Designing a minibinder for an SCP2 domain-containing protein

A phenylalanine, followed directly by a methionine and a second phenylalanine, marks a helix at our site on the target, an SCP2 domain-containing protein from Bacillales.

Target sequence: MSEVWSRMTTAMNANPDPIQNENVRYEFQLKEGEAKQLVLKHGEASIEEAGSGEPNCTLKLSEKDLVKMIEGDLSASGAFMFGKLKVEGKMGYALKLESLLSEYTF

Starting binder sequence: NNEDDDNKEINFDVDKFVRRNERYLRKAPLAELKRAHAQLVRAIPLMGKHMKRVFRRLLKVLEKVIAAKAQ

A model of the two together, with the target as the first chain:
Amino acid sequence: MSEVWSRMTTAMNANPDPIQNENVRYEFQLKEGEAKQLVLKHGEASIEEAGSGEPNCTLKLSEKDLVKMIEGDLSASGAFMFGKLKVEGKMGYALKLESLLSEYTF
Amino acid sequence: NNEDDDNKEINFDVDKFVRRNERYLRKAPLAELKRAHAQLVRAIPLMGKHMKRVFRRLLKVLEKVIAAKAQ
Repeated sequence: MSEVWSRMTTAMNANPDPIQNENVRYEFQLKEGEAKQLVLKHGEASIEEAGSGEPNCTLKLSEKDLVKMIEGDLSASGAFMFGKLKVEGKMGYALKLESLLSEYTF
Repeated sequence: NNEDDDNKEINFDVDKFVRRNERYLRKAPLAELKRAHAQLVRAIPLMGKHMKRVFRRLLKVLEKVIAAKAQ
């Protein structure tokens, strides 16, 4: 189980202001086989198993690239354009996530 | 205040986004640019209205960069 999930939820729950008004479910499908859902709801961030709910957006990428994204070294838009990230669902959700991640130091 | 009038799905500086990506694209090899072009052409029709506008601007820039590198 990757440490990236707890890194995201710990930071977001310690500072919920950027996610206070979010009601969204992101599914991450890592190239290495792990899949999780990041659920942002009622000012809280939680990790659920893949398939727990219908995601608004599914992000397919490597674990390394997800780590780069949360560390600010790779944008979701750049990852998408060069084929490092596949997005299923509305692209606006992926760019919203890019904006939300920029509010944190993980 | 102009920020209070923003009613888009995301608060997003499109001009800055496009400029950042243009610099990135100009450094990429032609083969990768052609793959990125195919990706955008396939993806844009599936996007919402606002995102279509954003990525159509980027697609035009990408086409310009491809043309410049091909000649």

Those target residues are Phe80, Met81 and Phe82. The starting design, a helical minibinder of 71 residues, lies against them and against the target's Met91 and Leu95. Every residue we number 72 or higher belongs to the target, and every lower one to the binder. All structures here are computed predictions, and the outcomes are calculated from their interfaces rather than measured. Each variant is built on the best design so far and compared with it.

1. Problem: Would swapping the starting design for the F12M/F55V variant improve predicted binding? Solution: No, it is a setback. The binder's Phe12 rests on the target's Leu95, while Phe55 reaches Phe80, Met91 and Leu95. The variant cannot be placed reliably, so its contacts are unknown, but giving up both rings plausibly leaves this hydrophobic patch poorly covered.

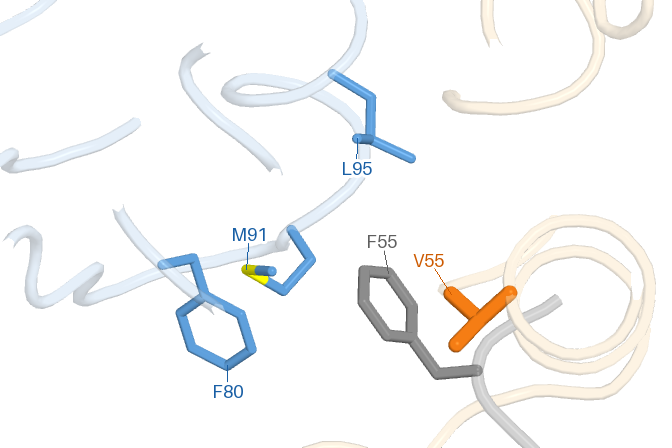
F55V beside target Phe80, Met91 and Leu95, with the old side chain gray, the new one orange and target residues blue. Only one of the repeated predictions is pictured each time, with dashes for its possible hydrogen bonds; the discussion ignores those that don't recur across predictions.

2. Problem: Would Q39F/L40K strengthen the binder's modelled grip? Solution: No, it is predicted to weaken it. In the binder's third helix, Gln39 lies against target Phe80 and Leu40 grazes it. No dependable arrangement emerges for the variant. A charged lysine beside that ring may be costly, though we cannot separate its effect from that of the new phenylalanine.

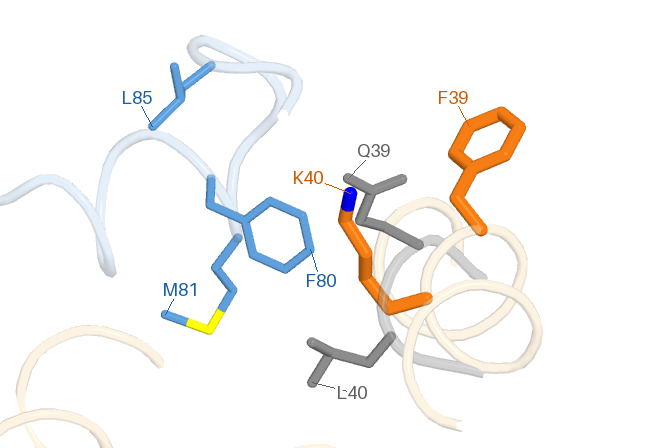
Q39F/L40K overlaid on the earlier design's pose, with target Phe80, Met81 and Leu85.

3. Problem: What is the effect of M51R/F55W on predicted binding? Solution: Negative. Met51 and Phe55, in the binder's fourth helix, both meet target Met91 and Leu95. The variant's position is uncertain, so we can only infer that a charge, a larger ring or both fit this nonpolar surface badly.

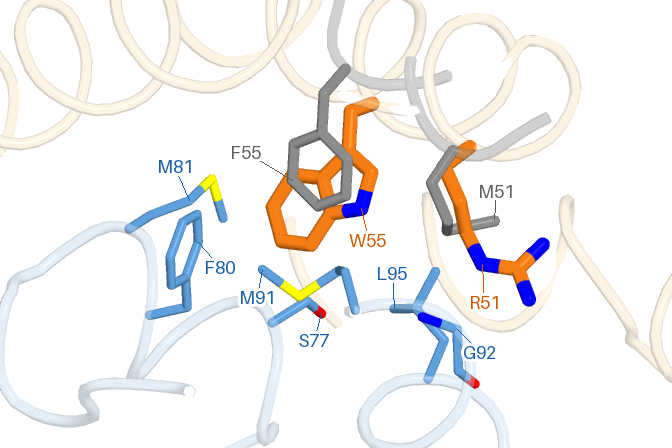
M51R/F55W among target Ser77, Phe80, Met81, Met91, Gly92 and Leu95.

4. Problem: Does F12R/L40I damage binding to the target? Solution: It does; predicted binding suffers. Arginine puts a charge where the binder's Phe12 meets target Leu95, and isoleucine moves a branch closer to the helix backbone near target Phe80. Either could matter, and the modelled complex is too uncertain to decide.

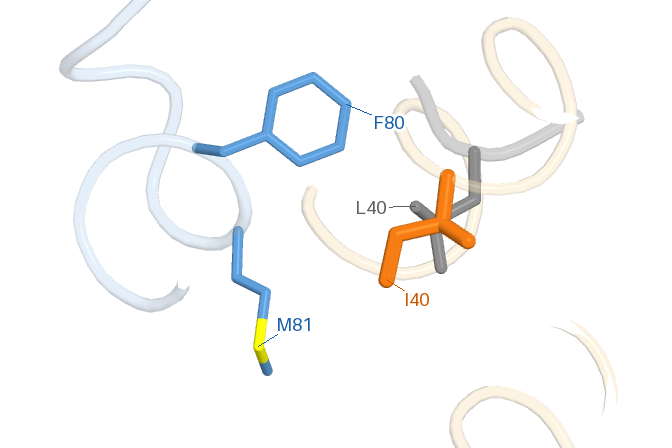
L40I near target Phe80 and Met81.

5. Problem: Would moving to the A43L/M51H variant improve our hold on the target? Solution: No, the prediction is a setback. The binder's small Ala43 sits against target Phe80, and Met51 spans Met91, Gly92 and Leu95. Leucine might crowd the first spot and histidine be too polar for the second, but we have no trustworthy pose to check.

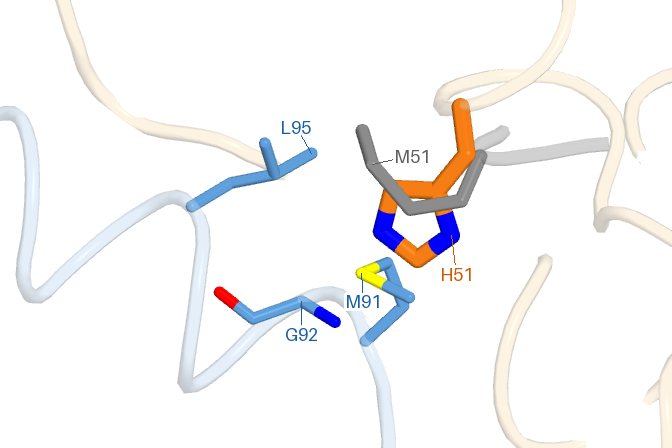
M51H beside target Met91, Gly92 and Leu95.

6. Problem: Would A36S/M51Y tighten the grip? Solution: No, the predicted grip weakens, and the starting design remains the best design so far. Serine brings a hydroxyl to where the binder's Ala36 touches target Met81, while tyrosine puts a rigid ring in place of flexible Met51. Both could disturb nonpolar packing, although the variant again has no reliable placement.

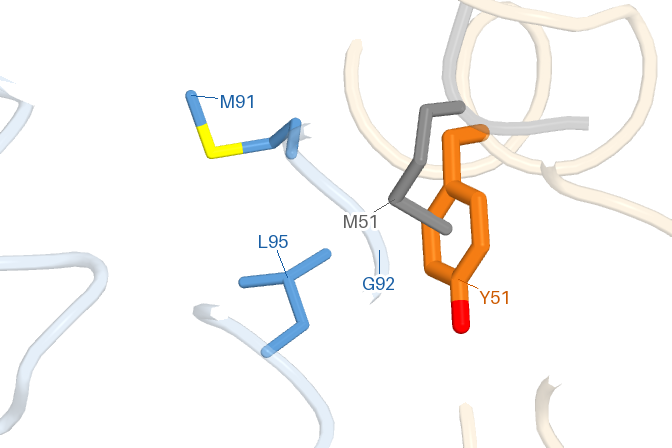
M51Y with target Met91, Gly92 and Leu95.

7. Problem: What does F17L/E32D do to predicted binding? Solution: Positive, and strongly so. The binder's Phe17 lies against target Ser77, whereas Leu17 meets Leu95 and Glu98. Asp32 keeps the contact that Glu32 makes with target Phe82. Elsewhere, the binder's Asn7 gains a hydrogen bond to the backbone of Gly92, and Ile10 reaches Tyr93. Leucine may let the binder settle more closely, though neither replacement is tested alone. We carry both forward.

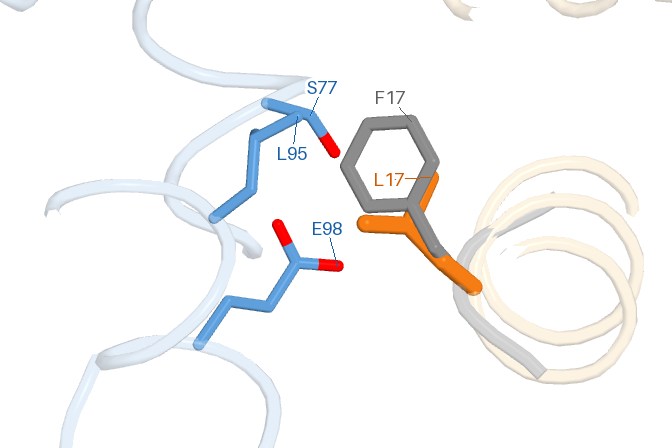
F17L with the two binders overlaid, beside target Ser77, Leu95 and Glu98.

8. Problem: Does F12W/F55Y harm binding? Solution: It does; predicted binding suffers badly. The binder's Phe12 now touches target Leu95 and Lys96, but Trp12 finds no lasting contact. Tyr55 keeps Phe80 while trading Met91 and Leu95 for Met81, and Asn7 loses its bond to Gly92. A new bond from the binder's Asn21 to the backbone of Gly78 apparently cannot offset the thinner packing around Leu95.

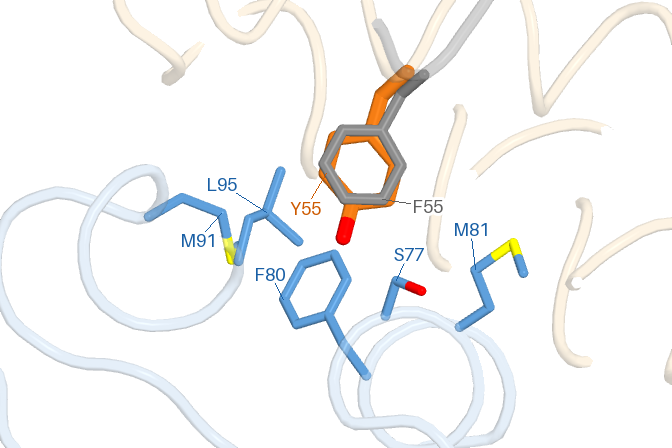
F55Y among target Ser77, Phe80, Met81, Met91 and Leu95.

9. Problem: Would exchanging the best design so far for F12S/L17D improve predicted binding? Solution: No, it is a large setback. Both binder positions let go of target Leu95. Ser12 has no stable partner, and Asp17 hydrogen-bonds to Ser77 but sits close to the negatively charged Glu98. Lost hydrophobic contact and charge repulsion are likely contributors.

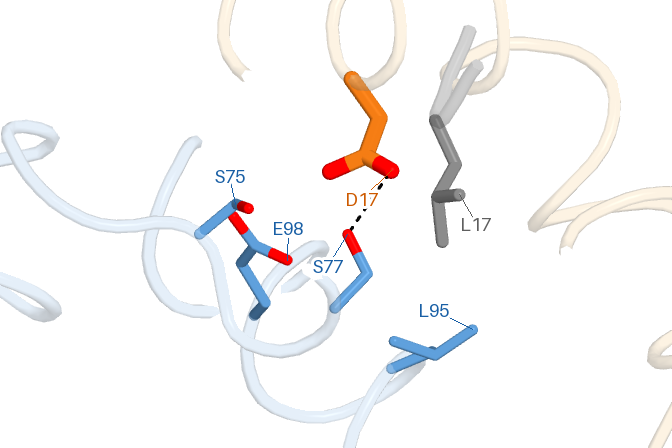
L17D near target Ser75, Ser77, Leu95 and Glu98.

10. Problem: Would N7D/A43V strengthen the binder's hold? Solution: No, predicted binding stays roughly where it is, and we keep neither replacement. The binder's Asp7 loses the hydrogen bond and packing that Asn7 has with target Gly92, while Val43 meets Phe80 as alanine does. That bond seems dispensable, unless valine compensates for it.

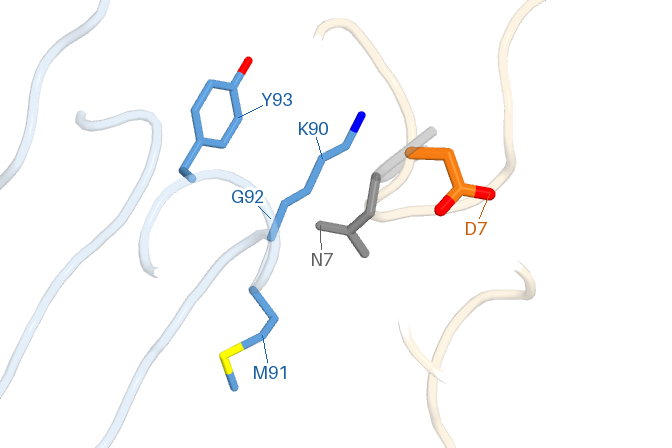
N7D beside target Lys90, Met91, Gly92 and Tyr93.

11. Problem: Which word describes the effect of R20Y/L40S on computed binding? Solution: Negative. The binder's Arg20 forms a salt bridge with target Glu98 and touches Ser102; Tyr20 instead bonds to the backbone of Gly72 and rests on Ser75. Ser40 only skims Met81, which Leu40 packs against, and the binder's Asn21 loses its bond to Glu98. The losses at Glu98 and position 40 may outweigh new packing elsewhere.

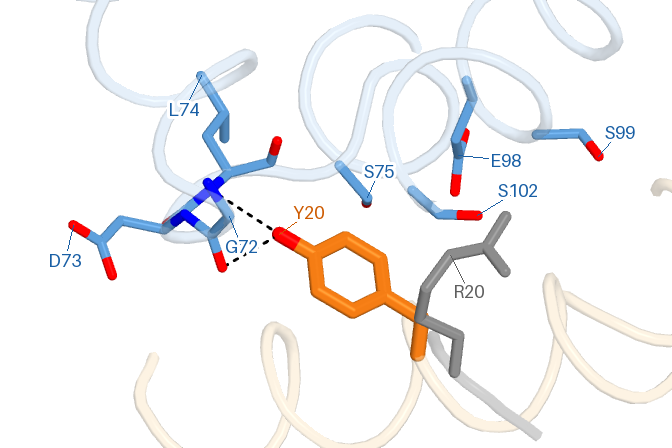
R20Y with target residues including Gly72, Ser75, Glu98 and Ser102.

12. Problem: Does Y24I/Q39R damage binding? Solution: It doesn't; predicted binding improves, and we carry both replacements forward. The binder's Tyr24 bonds to the backbone of target Gly72 and leans on that loop, which Ile24 merely brushes. Position 39 moves from Met81 to Gly83. The binder's Phe55 gains contact with Ser77, while Asn7 leaves Gly92. These mixed changes do not readily explain the gain.

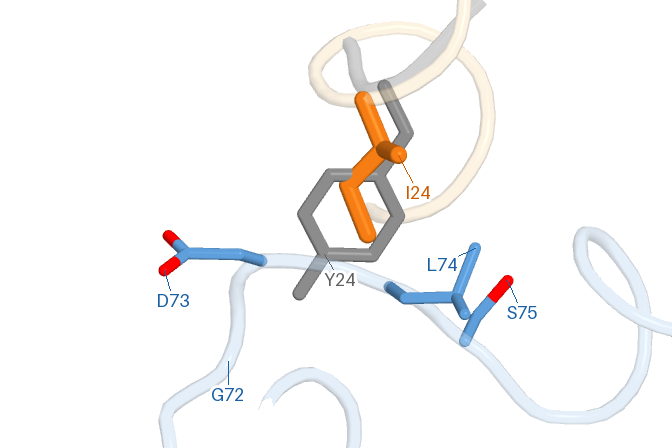
Y24I beside target Gly72, Asp73, Leu74 and Ser75.

13. Problem: Would adopting E3F/D32G improve predicted binding? Solution: No, it is a lateral change, and we leave it behind. Binder position 3 has no persistent target contact as either glutamate or phenylalanine. Gly32 gives up most of Asp32's contact with target Phe82, which suggests that this particular contact contributes little.

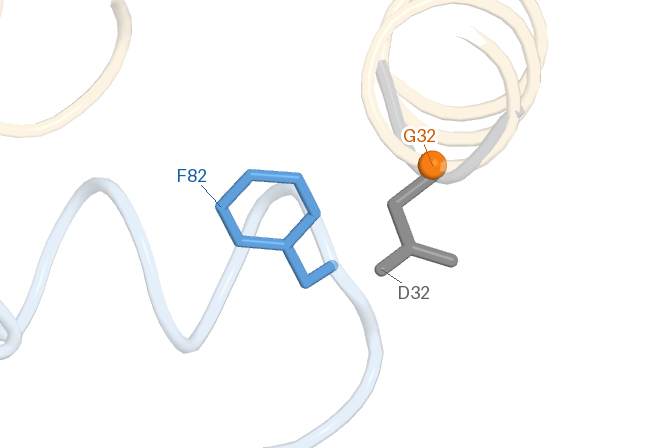
D32G next to target Phe82.

14. Problem: Would N21Q/F55Y give a firmer grip? Solution: No, the modelled grip is far weaker. The binder's Asn21 hydrogen-bonds to target Ser75, Ser77 and Glu98; the longer Gln21 keeps only the Ser75 bond and touches Met81. Tyr55 bonds to the backbone of Ser77 but leaves Met91 and Leu95, as it does in variant 8. That repetition casts suspicion on the added hydroxyl, though each time another replacement accompanies it.

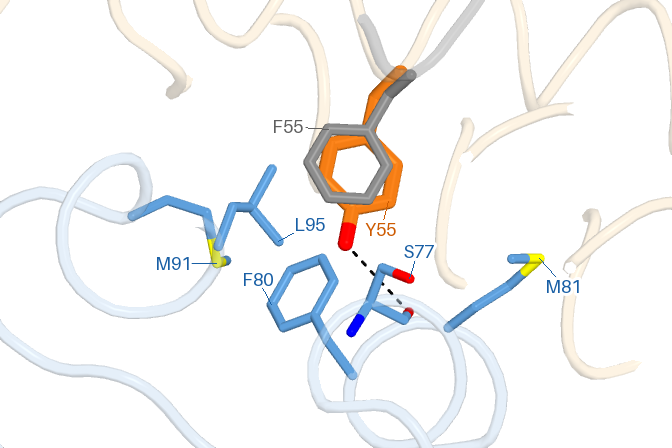
F55Y with target Ser77, Phe80, Met81, Met91 and Leu95.

15. Problem: What is the predicted effect of K16R/A36V on binding? Solution: Negative. The binder's Lys16 has a salt bridge with target Glu103, which Arg16 exchanges for a hydrogen bond to Ser102. The same charge, then, does not guarantee the same partner. Val36 still meets Met81 and Phe82, but the binder's Leu25 loses Met81 and Asn21 loses its bond to Glu98, perhaps because the added bulk shifts the helices.

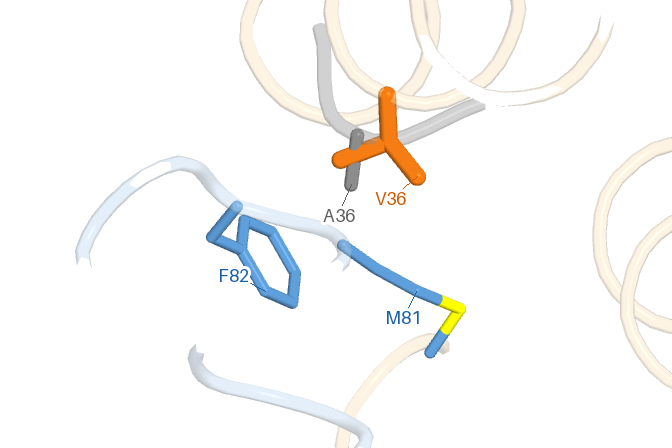
A36V against target Met81 and Phe82.

16. Problem: Does A36L/A43M hurt binding? Solution: It does; predicted binding suffers greatly. The binder's Leu36 still touches target Met81 and Phe82, and Met43 still touches Phe80. Their neighbours change, however: Leu25 loses Met81, and Asp32 and Leu33 lose Phe82. Despite new contacts elsewhere, the larger side chains probably prop apart surfaces that the alanines allow to meet.

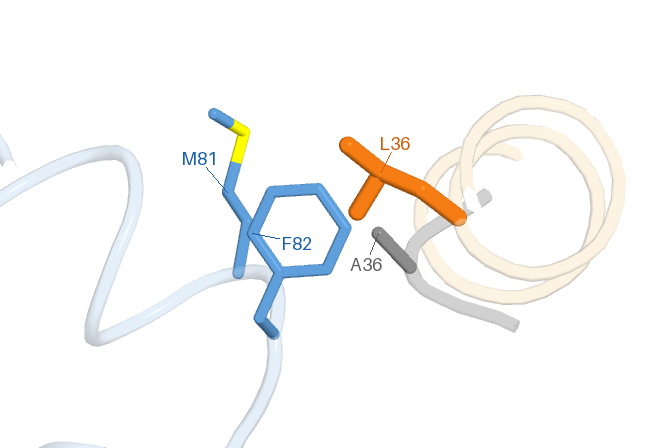
A36L against target Met81 and Phe82.

17. Problem: Would swapping the best design so far for A28F/V54I improve predicted binding? Solution: Yes, it is an improvement, and we keep both replacements. The binder's Ala28 scarcely reaches target Phe82, whereas Phe28 lies against both Phe82 and Leu74. Ile54 likewise turns valine's glancing contact with Leu95 into packing, and Asn7 regains its bond to Gly92. Either replacement, or both, may help by filling spare room beside hydrophobic residues.

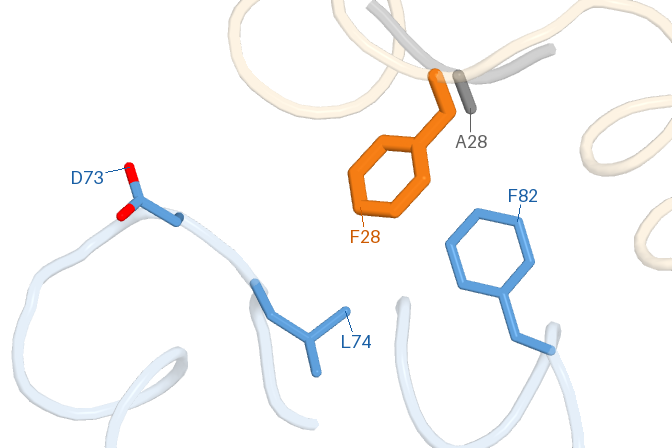
A28F beside target Asp73, Leu74 and Phe82.

18. Problem: Would N7D/R20N strengthen how the binder grips the target? Solution: No, computed binding stays about level, so the best design so far stands. This time the binder's Asp7 preserves the bond to the backbone of target Gly92, while Asn20 loosens the contact with Ser102. Arg20 already lacks its earlier salt bridge to Glu98, which may be why shortening it costs so little.

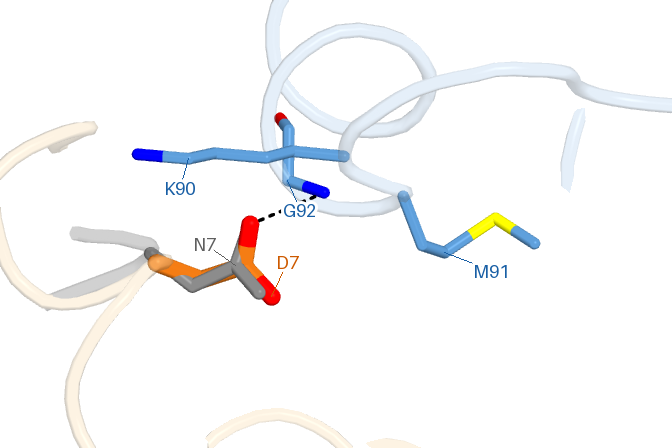
N7D near target Lys90, Met91 and Gly92.

The best design overall is variant 17, which carries F17L/Y24I/A28F/E32D/Q39R/V54I. It is predicted to bind far better than the start, and its interface is modelled with confidence.

Final binder sequence: NNEDDDNKEINFDVDKLVRRNERILRKFPLADLKRAHARLVRAIPLMGKHMKRIFRRLLKVLEKVIAAKAQ

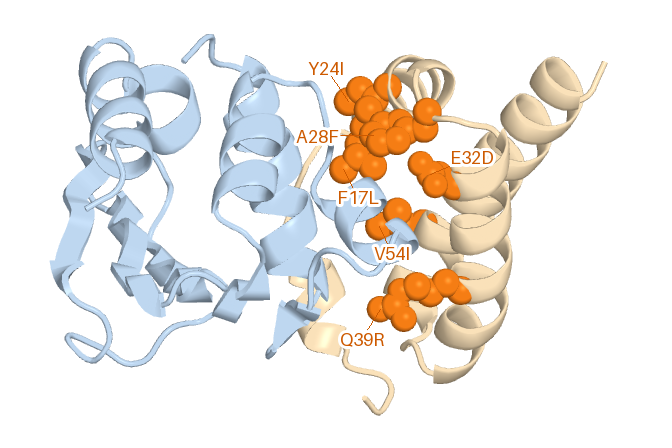
The whole final complex, with the target pale blue, the binder pale orange and side chains that differ from the start as orange spheres.

What, then, does this target want from a binder? Since the replacements come in pairs, our conclusions about single positions are inferences. The predictions favor hydrophobic cover around target Leu95, supplied by the binder's Phe12, Leu17, Met51, Ile54 and Phe55, with Met51 and Phe55 also reaching Met91. Along target Phe80, Met81 and Phe82, they favor matching size to space: alanine at the close-fitting binder positions 36 and 43 (valine appears tolerable at 43), leucine at 25 and 40, and a phenylalanine at 28, where there is room to reach Leu74 and Phe82.

Around that core, the predictions favor polar side chains of the proper reach: the binder's Asn21 for target Ser75, Ser77 and Glu98, and Lys16 for Glu103. Binder positions 3, 7 and 32 seem more forgiving. The predictions disfavor charged or polar replacements in the hydrophobic core, an acid at position 17 beside target Glu98, larger rings at 12 and 55, and long side chains in place of the closely packed alanines.